# Reading a minibinder interface on a HEPN domain protein

The target is the pEK499-p136 HEPN domain-containing protein from Anaerolineae: MSDYKLEDEFISRTEKNLRAIEKLSREGESVYEVTQLINSLLGLLVYPRENFFDEIPEITRETMIKQGWPLPDEEISQIQNLRDLVKNMRNAVAHINIEFSANKNEIEGIRFKNYDIHDEGRKKPLWIGVYKLEPLKKFVNMLLARISKNKPLR

The starting design is a 69-residue minibinder with three helices: GRRERLVEIVRRLARRLAEQRRSSDDDDSEEARRARREIFEDALEELAPIVGEEVVEILRAFAVILGWL

Structure prediction before any mutation:
Amino acid sequence: MSDYKLEDEFISRTEKNLRAIEKLSREGESVYEVTQLINSLLGLLVYPRENFFDEIPEITRETMIKQGWPLPDEEISQIQNLRDLVKNMRNAVAHINIEFSANKNEIEGIRFKNYDIHDEGRKKPLWIGVYKLEPLKKFVNMLLARISKNKPLR
Amino acid sequence: GRRERLVEIVRRLARRLAEQRRSSDDDDSEEARRARREIFEDALEELAPIVGEEVVEILRAFAVILGWL
């Protein structure tokens, strides 16, 4: 099967998902629509770098606090270093185990949930972390600066 | 309308990413990462007036967390 057929398949699935989301949307549920749009777009980001985690230092939680890294507002199974935090967040995002909180149709925060791949019932999370948007933005900017020297995202 | 523009942006993003992957010998090279970043940022720039800056910032954050950027 050619790469062009695979490309068309990704596009077709994305269009179908977007149409289904819009059909289910209601005026008072714009956060739900945005959430589903984000989840659909994440499917396009399925191929992370092989060396990504090797570039993330194992800065201890104590050092993270000293250096000003934002930590989750709420956390279950508290992480102990930067690399583990990013691994848990990445697993949550990659498996679309994320929840948005909102007020008056503005997203206020994101709950990341990481489960064991063998826990099909989602009964016991390995980790849960909650970030408000401003701390999350700061965290991501610091992370990007640590990994890349060329262009930190704003 | 609005939905049609979203579909077009997403379609172009998917197409450009697929083309970049086919042309790359090493997806982890600096050149490949820079090419993907440019493609992604172009799409975000087109999305911002439609979905708002907050959604764009969330998408950017997720791309960094996933190791894309």
């Amino acid at each position: 099967m050619s790469d062009y057929k695979l490309e068309d398949e990704f596009i077709s699935r994305t269009e179908k998902n977007l149409r289904a989301i819009e059909k289910l949307s209601r005026e008072g549920e714009s956060v739900y629509e945005v959430t589903q749009l984000i989840n659909s777009l994440l499917g396009l980001l399925v191929y992370p770098r092989e060396n990504f985690f090797d570039e993330i230092p194992e800065i201890t939680r104590e050092t993270m606090i000293k250096q000003g890294w934002p930590l989750p507002d709420e956390e279950i199974s508290q992480i102990q270093n930067l690399r583990d935090l990013v691994k848990n967040m990445r697993n949550a995002v990659a498996h679309i185990n994320i929840e948005f909180s909102a007020n008056k149709n503005e997203i206020e925060g994101i709950r990341f949930k990481n489960y064991d791949i063998h826990d099909e019932g989602r009964k016991k999370p390995l980790w849960i972390g909650v970030y408000k948007l401003e701390p999350l933005k700061k965290f991501v900017n610091m992370l990007l600066a640590r990994i890349s020297k060329n262009k930190p995202l704003r | 309308g609005r939905r049609e523009r979203l579909v077009e942006i997403v379609r172009r993003l998917a197409r450009r990413l697929a083309e970049q992957r086919r042309s790359s010998d090493d997806d982890d090279s600096e050149e490949a990462r820079r090419a993907r970043r440019e493609i992604f940022e172009d799409a975000l720039e087109e999305l911002a007036p439609i979905v708002g800056e907050e959604v764009v910032e969330i998408l950017r954050a997720f791309a960094v967390i996933l190791g894309w950027l």

The site is largely helical. Binder helix 1 runs past target Thr14, Leu18 and Leu41, while helix 3 lies against a hydrophobic patch that includes target Leu42, Val93, Phe112 and Val140. The binder's tail meets the target loop from Leu45 to Glu50.

Every structure and every effect on binding here comes from a prediction model, not from measurement. Each variant changes binder residues in the best design so far and is compared with that design.

## Helices 2 and 3

Problem: Glu41 in helix 2 has no steady target contact, and Ile58 in helix 3 rests on target Phe100, Ile107, Ile110 and Leu133. What does p.Glu41Pro + p.Ile58Trp do?

Solution: The pair is computed to be unfavorable and is dropped. Trp58 keeps those partners and adds target Gly109 and Leu136, while Pro41 stays off the interface. Proline may disturb the helix, or the indole may crowd its pocket; the variant cannot separate these.

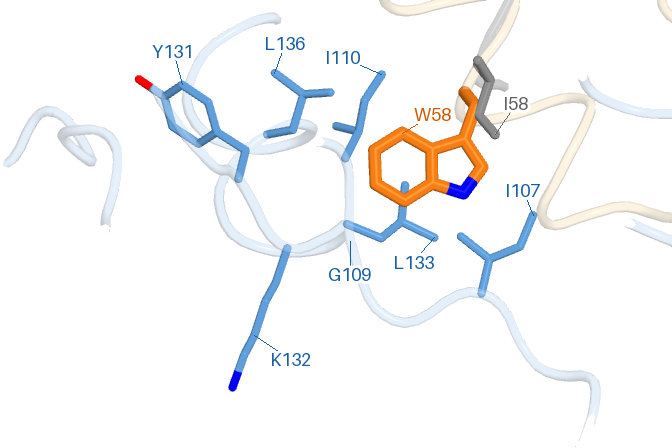
Close-up of p.Ile58Trp near target Ile107, Ile110, Leu133 and Leu136, with the old side chain gray, the new one orange and target residues blue. Throughout, dashed lines are the polar contacts of just the one model drawn; only those that persist from model to model count as bonds in the text.

Problem: How does p.Glu41Ala fare at that same noncontacting position?

Solution: The score is about level, so Glu41 stays. Ala41 also makes no steady contact, suggesting that the glutamate contributes little.

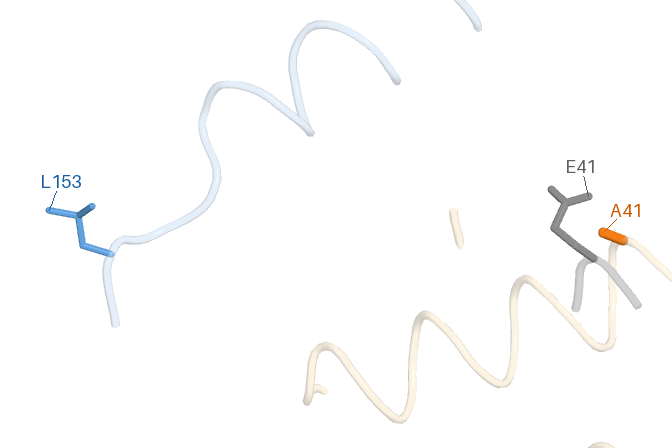
Close-up of p.Glu41Ala with target Leu153.

Problem: Leu47 in helix 2 grazes target Leu41, and Ile65 in helix 3 sits against target Met89, Arg90, Phe112 and Val140. What follows from p.Leu47Met + p.Ile65Gln?

Solution: This variant is far inferior by the score and is discarded. The model cannot place it reliably. A polar amide in a mostly oily pocket is a plausible cause, though Met47 may share the blame.

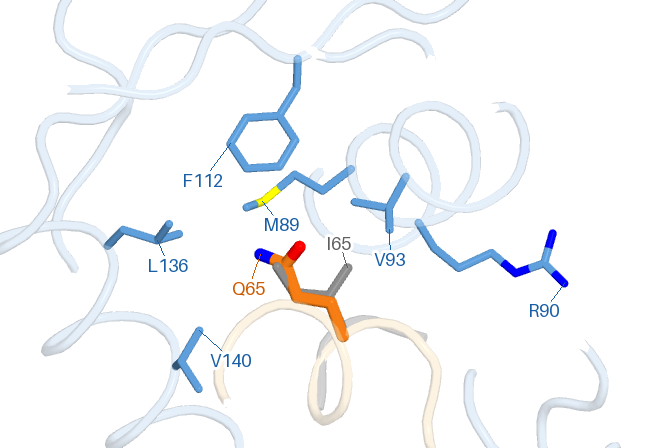
Close-up of p.Ile65Gln, laid onto the earlier design's pose, with target Met89, Arg90, Phe112 and Val140.

Problem: In helix 3, Arg60 leans on target Leu153, and Phe62 sits among target Ile38, Leu42, Val93, Ile98, Phe100, Ile110 and Phe112. What about p.Arg60Ala + p.Phe62Thr?

Solution: It is computed to be strongly unfavorable and is not kept. No dependable binding arrangement emerges. Small, polar threonine probably leaves the hydrophobic pocket underfilled, but the loss of Arg60 could also matter.

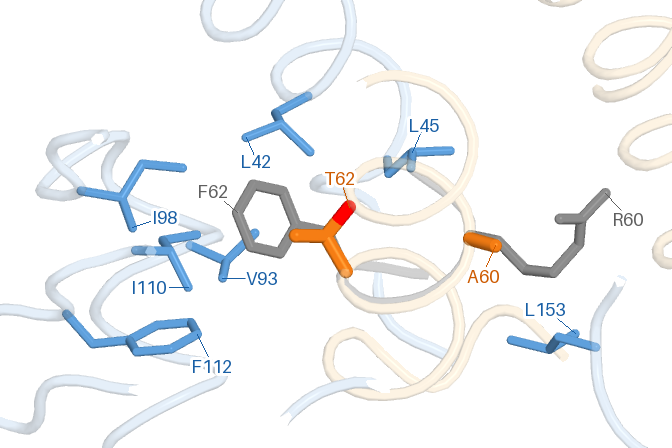
Close-up of p.Arg60Ala + p.Phe62Thr with target Leu42, Val93, Ile98, Phe112 and Leu153.

## The rim and the hydrophobic faces

Problem: Ala18 in helix 1 touches target Glu7. Does p.Ala18Gln alter the prediction?

Solution: Hardly, and Ala18 remains. Gln18 lies against target Asp3 and hydrogen-bonds to its backbone. An exposed bond like this may gain little over bonding to water.

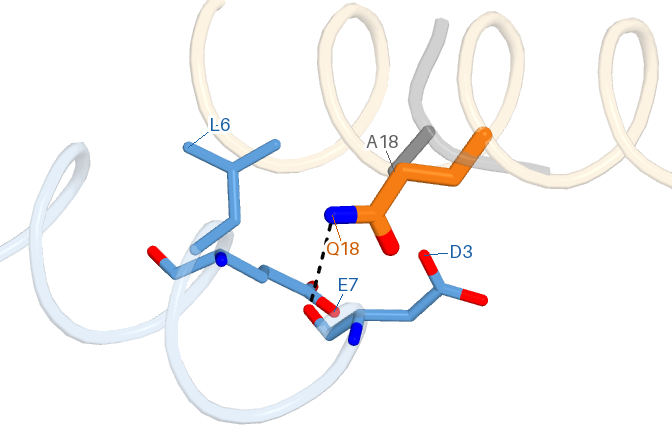
Close-up of p.Ala18Gln with target Asp3, Leu6 and Glu7.

Problem: Leu47 only brushes target Leu41. What is the effect of p.Leu47Glu?

Solution: By the score it is far inferior, and it is rejected. The docking becomes uncertain, which so slight a contact does not explain. Leucine may support the binder's own core, where a charge would be costly.

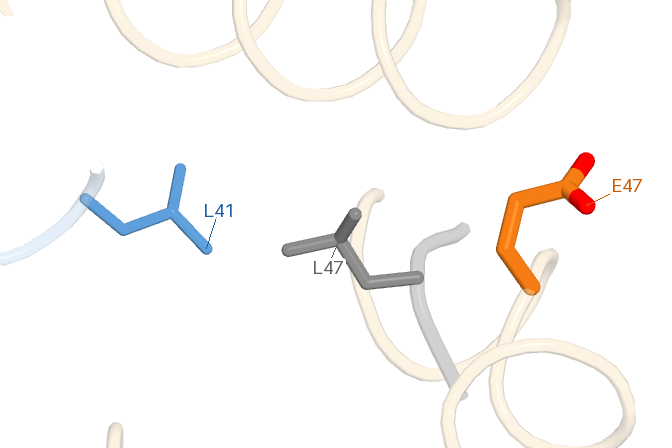
Close-up of p.Leu47Glu with target Leu41.

Problem: Leu66, at the end of helix 3, nestles against target Leu45, Val93 and Ala94. How does p.Leu66Glu compare?

Solution: The change is computed to be very unfavorable, so Leu66 stays. The model finds no convincing placement, probably because a carboxylate must shed water to enter this nonpolar patch and gets no compensating partner.

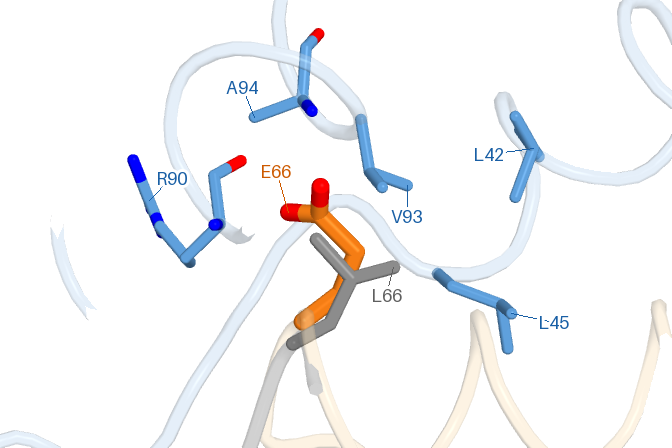
Close-up of p.Leu66Glu, laid onto the earlier design's pose, with target Leu45, Val93 and Ala94.

## Beside target Tyr47 and Val140

Problem: Arg21 in helix 1 lies along target Tyr47. What happens with p.Arg21Tyr?

Solution: The variant is superior by the score and becomes the best design so far. Tyr21 keeps that contact and hydrogen-bonds to the backbone of target Val46. Binder Gly67 now bonds backbone to backbone with target Arg49, and binder Trp68 engages target Val46. A rigid ring with a hydroxyl seems well suited to holding this loop.

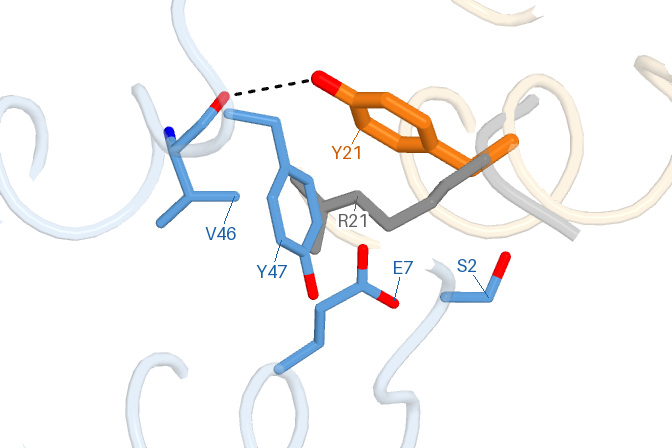
Close-up of p.Arg21Tyr with target Glu7, Val46 and Tyr47.

Problem: Ala61 in helix 3 touches target Val140. What does p.Ala61Met do?

Solution: It is computed to be favorable and is carried forward with Tyr21. Met61 reaches target Leu136 and Lys137 as well as Val140, although binder Val64 loses target Leu143. The flexible, nonpolar chain likely covers surface that alanine cannot reach.

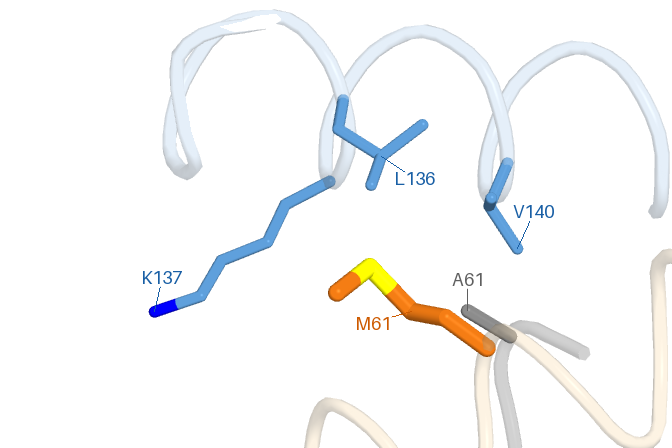
Close-up of p.Ala61Met with target Leu136, Lys137 and Val140.

Problem: With Met61 spanning target Leu136, Lys137 and Val140, how does p.Met61Glu fare?

Solution: It is far inferior by the score, and Met61 is retained. The complex no longer has a reliable arrangement. Despite the nearby lysine, this spot appears to favor nonpolar packing over charge pairing.

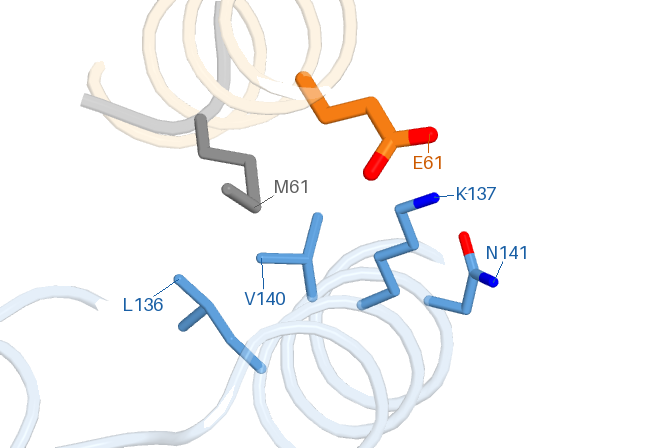
Close-up of p.Met61Glu with target Leu136, Lys137, Val140 and Asn141.

## Helix 1 and the packing around it

Problem: Arg2 in helix 1 forms a salt bridge with target Glu33, while Asp27 in the following loop has no steady contact. What comes of p.Arg2Trp + p.Asp27Gln?

Solution: The combination is computed to be unfavorable and is set aside. Trp2 finds no lasting partner, Gln27 just grazes target Arg49, and the binder shifts. The lost salt bridge may be responsible, but neither change is isolated.

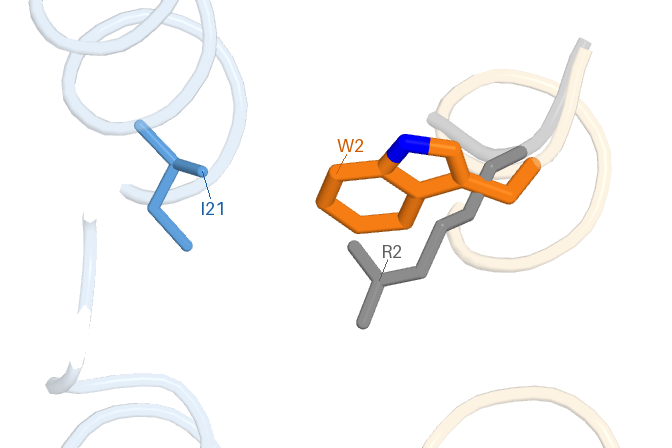
Close-up of p.Arg2Trp with target Ile21, the old binder laid onto the new pose.

Problem: In the best design so far, Tyr21 contacts target Phe10, Val46 and Tyr47 and hydrogen-bonds to the backbones of target Leu44 and Val46. What does p.Tyr21Gln bring?

Solution: A strongly unfavorable computed result, so Tyr21 stays. Gln21 scarcely reaches target Tyr47, and the binder moves. Glutamine probably lacks both arginine's reach and tyrosine's broad face.

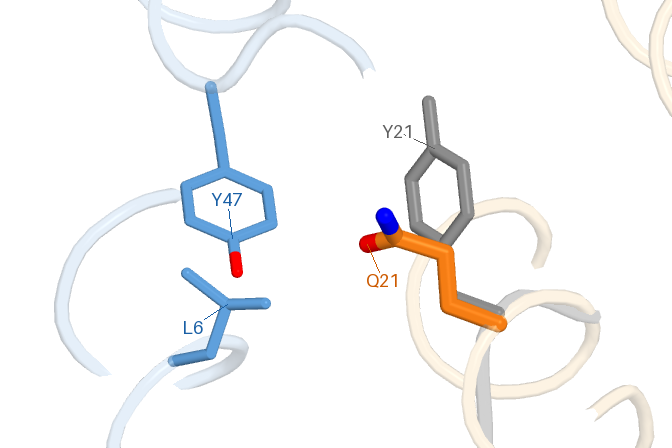
Close-up of p.Tyr21Gln with target Leu6 and Tyr47, the old binder laid onto the new pose.

Problem: Ala14 in helix 1 sits against target Thr14 and Leu44. What about p.Ala14Leu?

Solution: The variant is much inferior by the score and is dropped. Leu14 only skims target Phe10 and Thr14, and binder Tyr21 and Trp68 both lose their hydrogen bonds to target Val46. The larger side chain likely wedges a close fit apart.

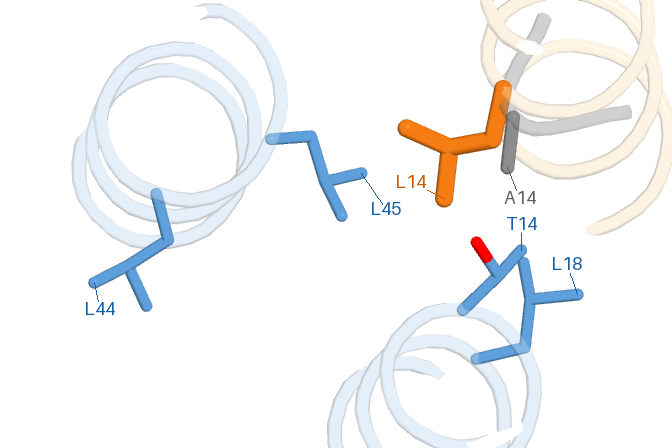
Close-up of p.Ala14Leu with target Thr14, Leu18, Leu44 and Leu45.

Problem: Ala63 in helix 3 lightly touches target Leu45. How does p.Ala63Lys turn out?

Solution: It is computed to be highly unfavorable and is not adopted. Lys63 has no steady target contact, the binder shifts, and its Ala14 loses target Thr14 and Leu44. There may be no room here for a long, charged chain.

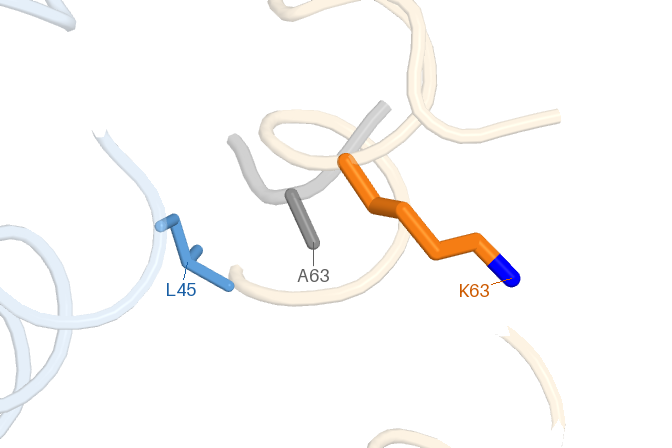
Close-up of p.Ala63Lys with target Leu45.

## The binder's loop and helices 2 and 3

Problem: Asp27 in the loop holds no steady target contact. What does p.Asp27Gly do?

Solution: The computed effect is about neutral, and Asp27 remains. Gly27 has no steady partner either, and binder Asp28 loses a hydrogen bond to the backbone of target Glu50, which suggests that bond matters little.

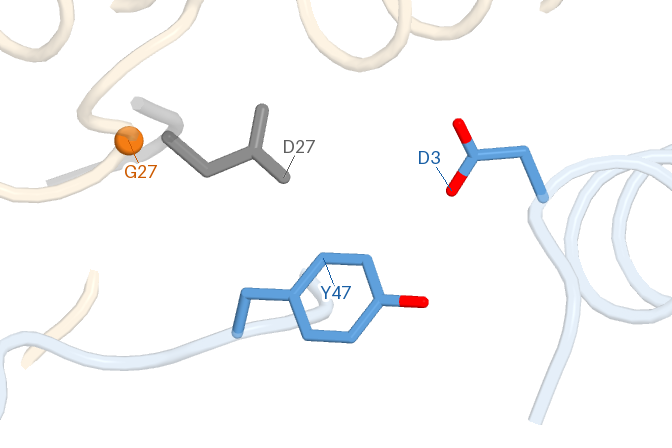
Close-up of p.Asp27Gly with target Asp3 and Tyr47.

Problem: Arg36 in helix 2 also lacks a steady partner on the target. What follows from p.Arg36Leu?

Solution: The score is essentially unchanged, so Arg36 stays. Leu36 makes no lasting contact, so its hydrophobic surface presumably has nothing to cover.

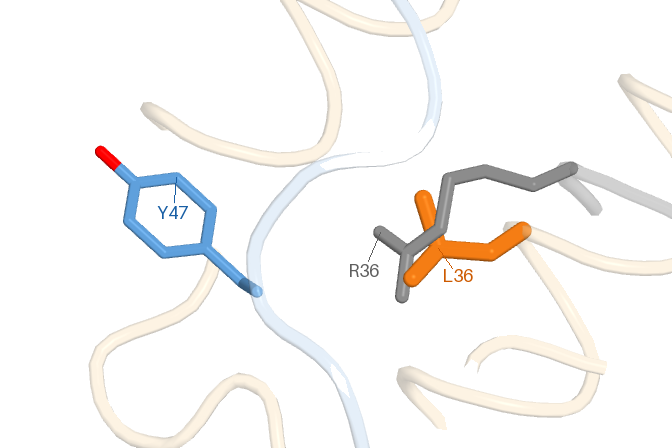
Close-up of p.Arg36Leu with target Tyr47.

Problem: Glu57 in helix 3 rests on target Lys137. How does p.Glu57Trp compare?

Solution: It is far inferior by the score and is discarded. Trp57 adds target Leu136, Val140 and Leu153, but binder Ile58 loses target Ile110, and binder Tyr21 loses its bond to target Val46. The bulky ring may unsettle the wider fit, and it removes a negative charge beside the lysine.

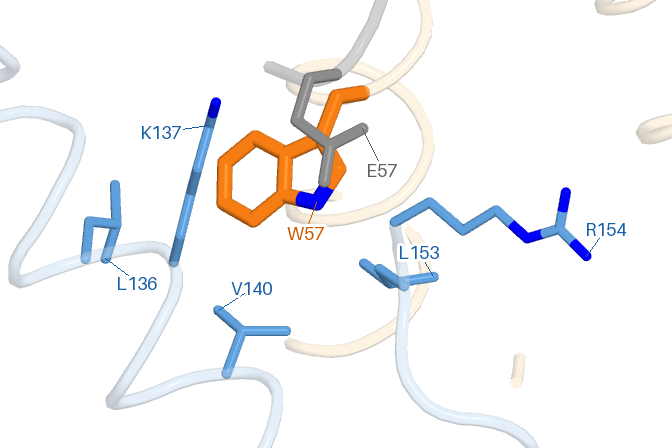
Close-up of p.Glu57Trp with target Leu136, Lys137, Val140 and Leu153.

Problem: In helix 3, Val55 contacts target Val34 and Ile38, and Phe62 occupies the pocket lined by target Ile38, Leu42, Val93, Ile98, Phe100, Ile110 and Phe112. What does p.Val55Asn + p.Phe62Leu do?

Solution: The pair is computed to be favorable and gives the new best design so far. Asn55 keeps target Val34, and Leu62 keeps target Leu42, Val93, Phe100 and Phe112. Binder Ile58 trades target Ile110 for Ile38, and binder Leu59 trades target Ile38 for Leu42. Leucine, smaller than phenylalanine but oilier than threonine, may let the helix settle, though neither change can be credited alone.

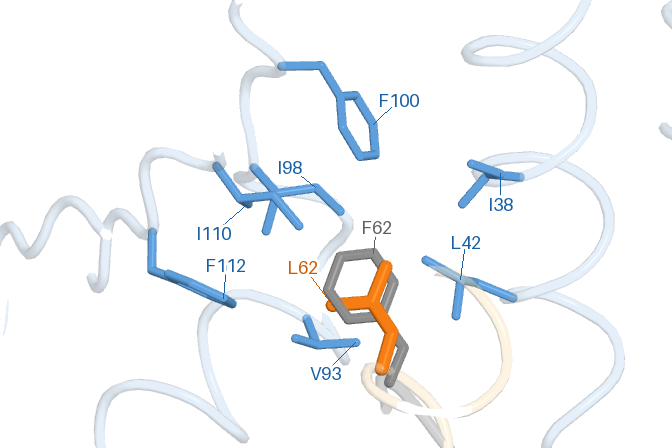
Close-up of p.Phe62Leu with target Ile38, Leu42, Val93, Phe100 and Phe112.

## What this target wants from a binder

The best design overall carries p.Arg21Tyr + p.Val55Asn + p.Ala61Met + p.Phe62Leu. It is far superior to the start by the score, and its interface is predicted with confidence.

Its sequence is: GRRERLVEIVRRLARRLAEQYRSSDDDDSEEARRARREIFEDALEELAPIVGEENVEILRMLAVILGWL

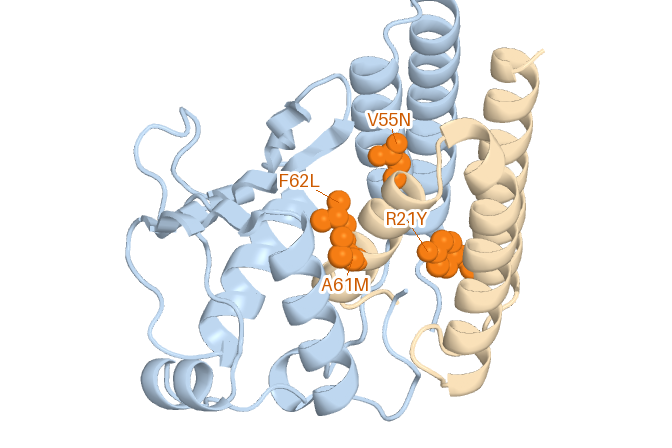
The whole final complex, with the target pale blue, the binder pale orange and side chains that differ from the start as orange spheres.

The predictions favor a nonpolar face on binder helix 3, built from Ile58, Leu59, Met61, Leu62, Ile65 and Leu66. The clearest evidence is for methionine at 61, over target Leu136, Lys137 and Val140, and leucine at 66, against target Leu45, Val93 and Ala94. Support for Leu62 with Asn55, and for Ile65, comes from paired changes.

At the target's loop, they favor tyrosine at binder position 21, which combines ring packing with hydrogen bonds to the target backbone, alongside binder Gly67 and Trp68. They also favor keeping alanine at binder positions 14 and 63, leucine at 47 and, less certainly, the salt bridge from binder Arg2 to target Glu33.

Binder positions 18, 27, 36 and 41 each tolerate the single change tried, without computed gain. The predictions argue against glutamate at binder positions 47, 61 or 66, glutamine at 21, and large replacements at 14, 57 or 63. On this surface, the fit of the whole binder seems to matter more than how much any one side chain touches.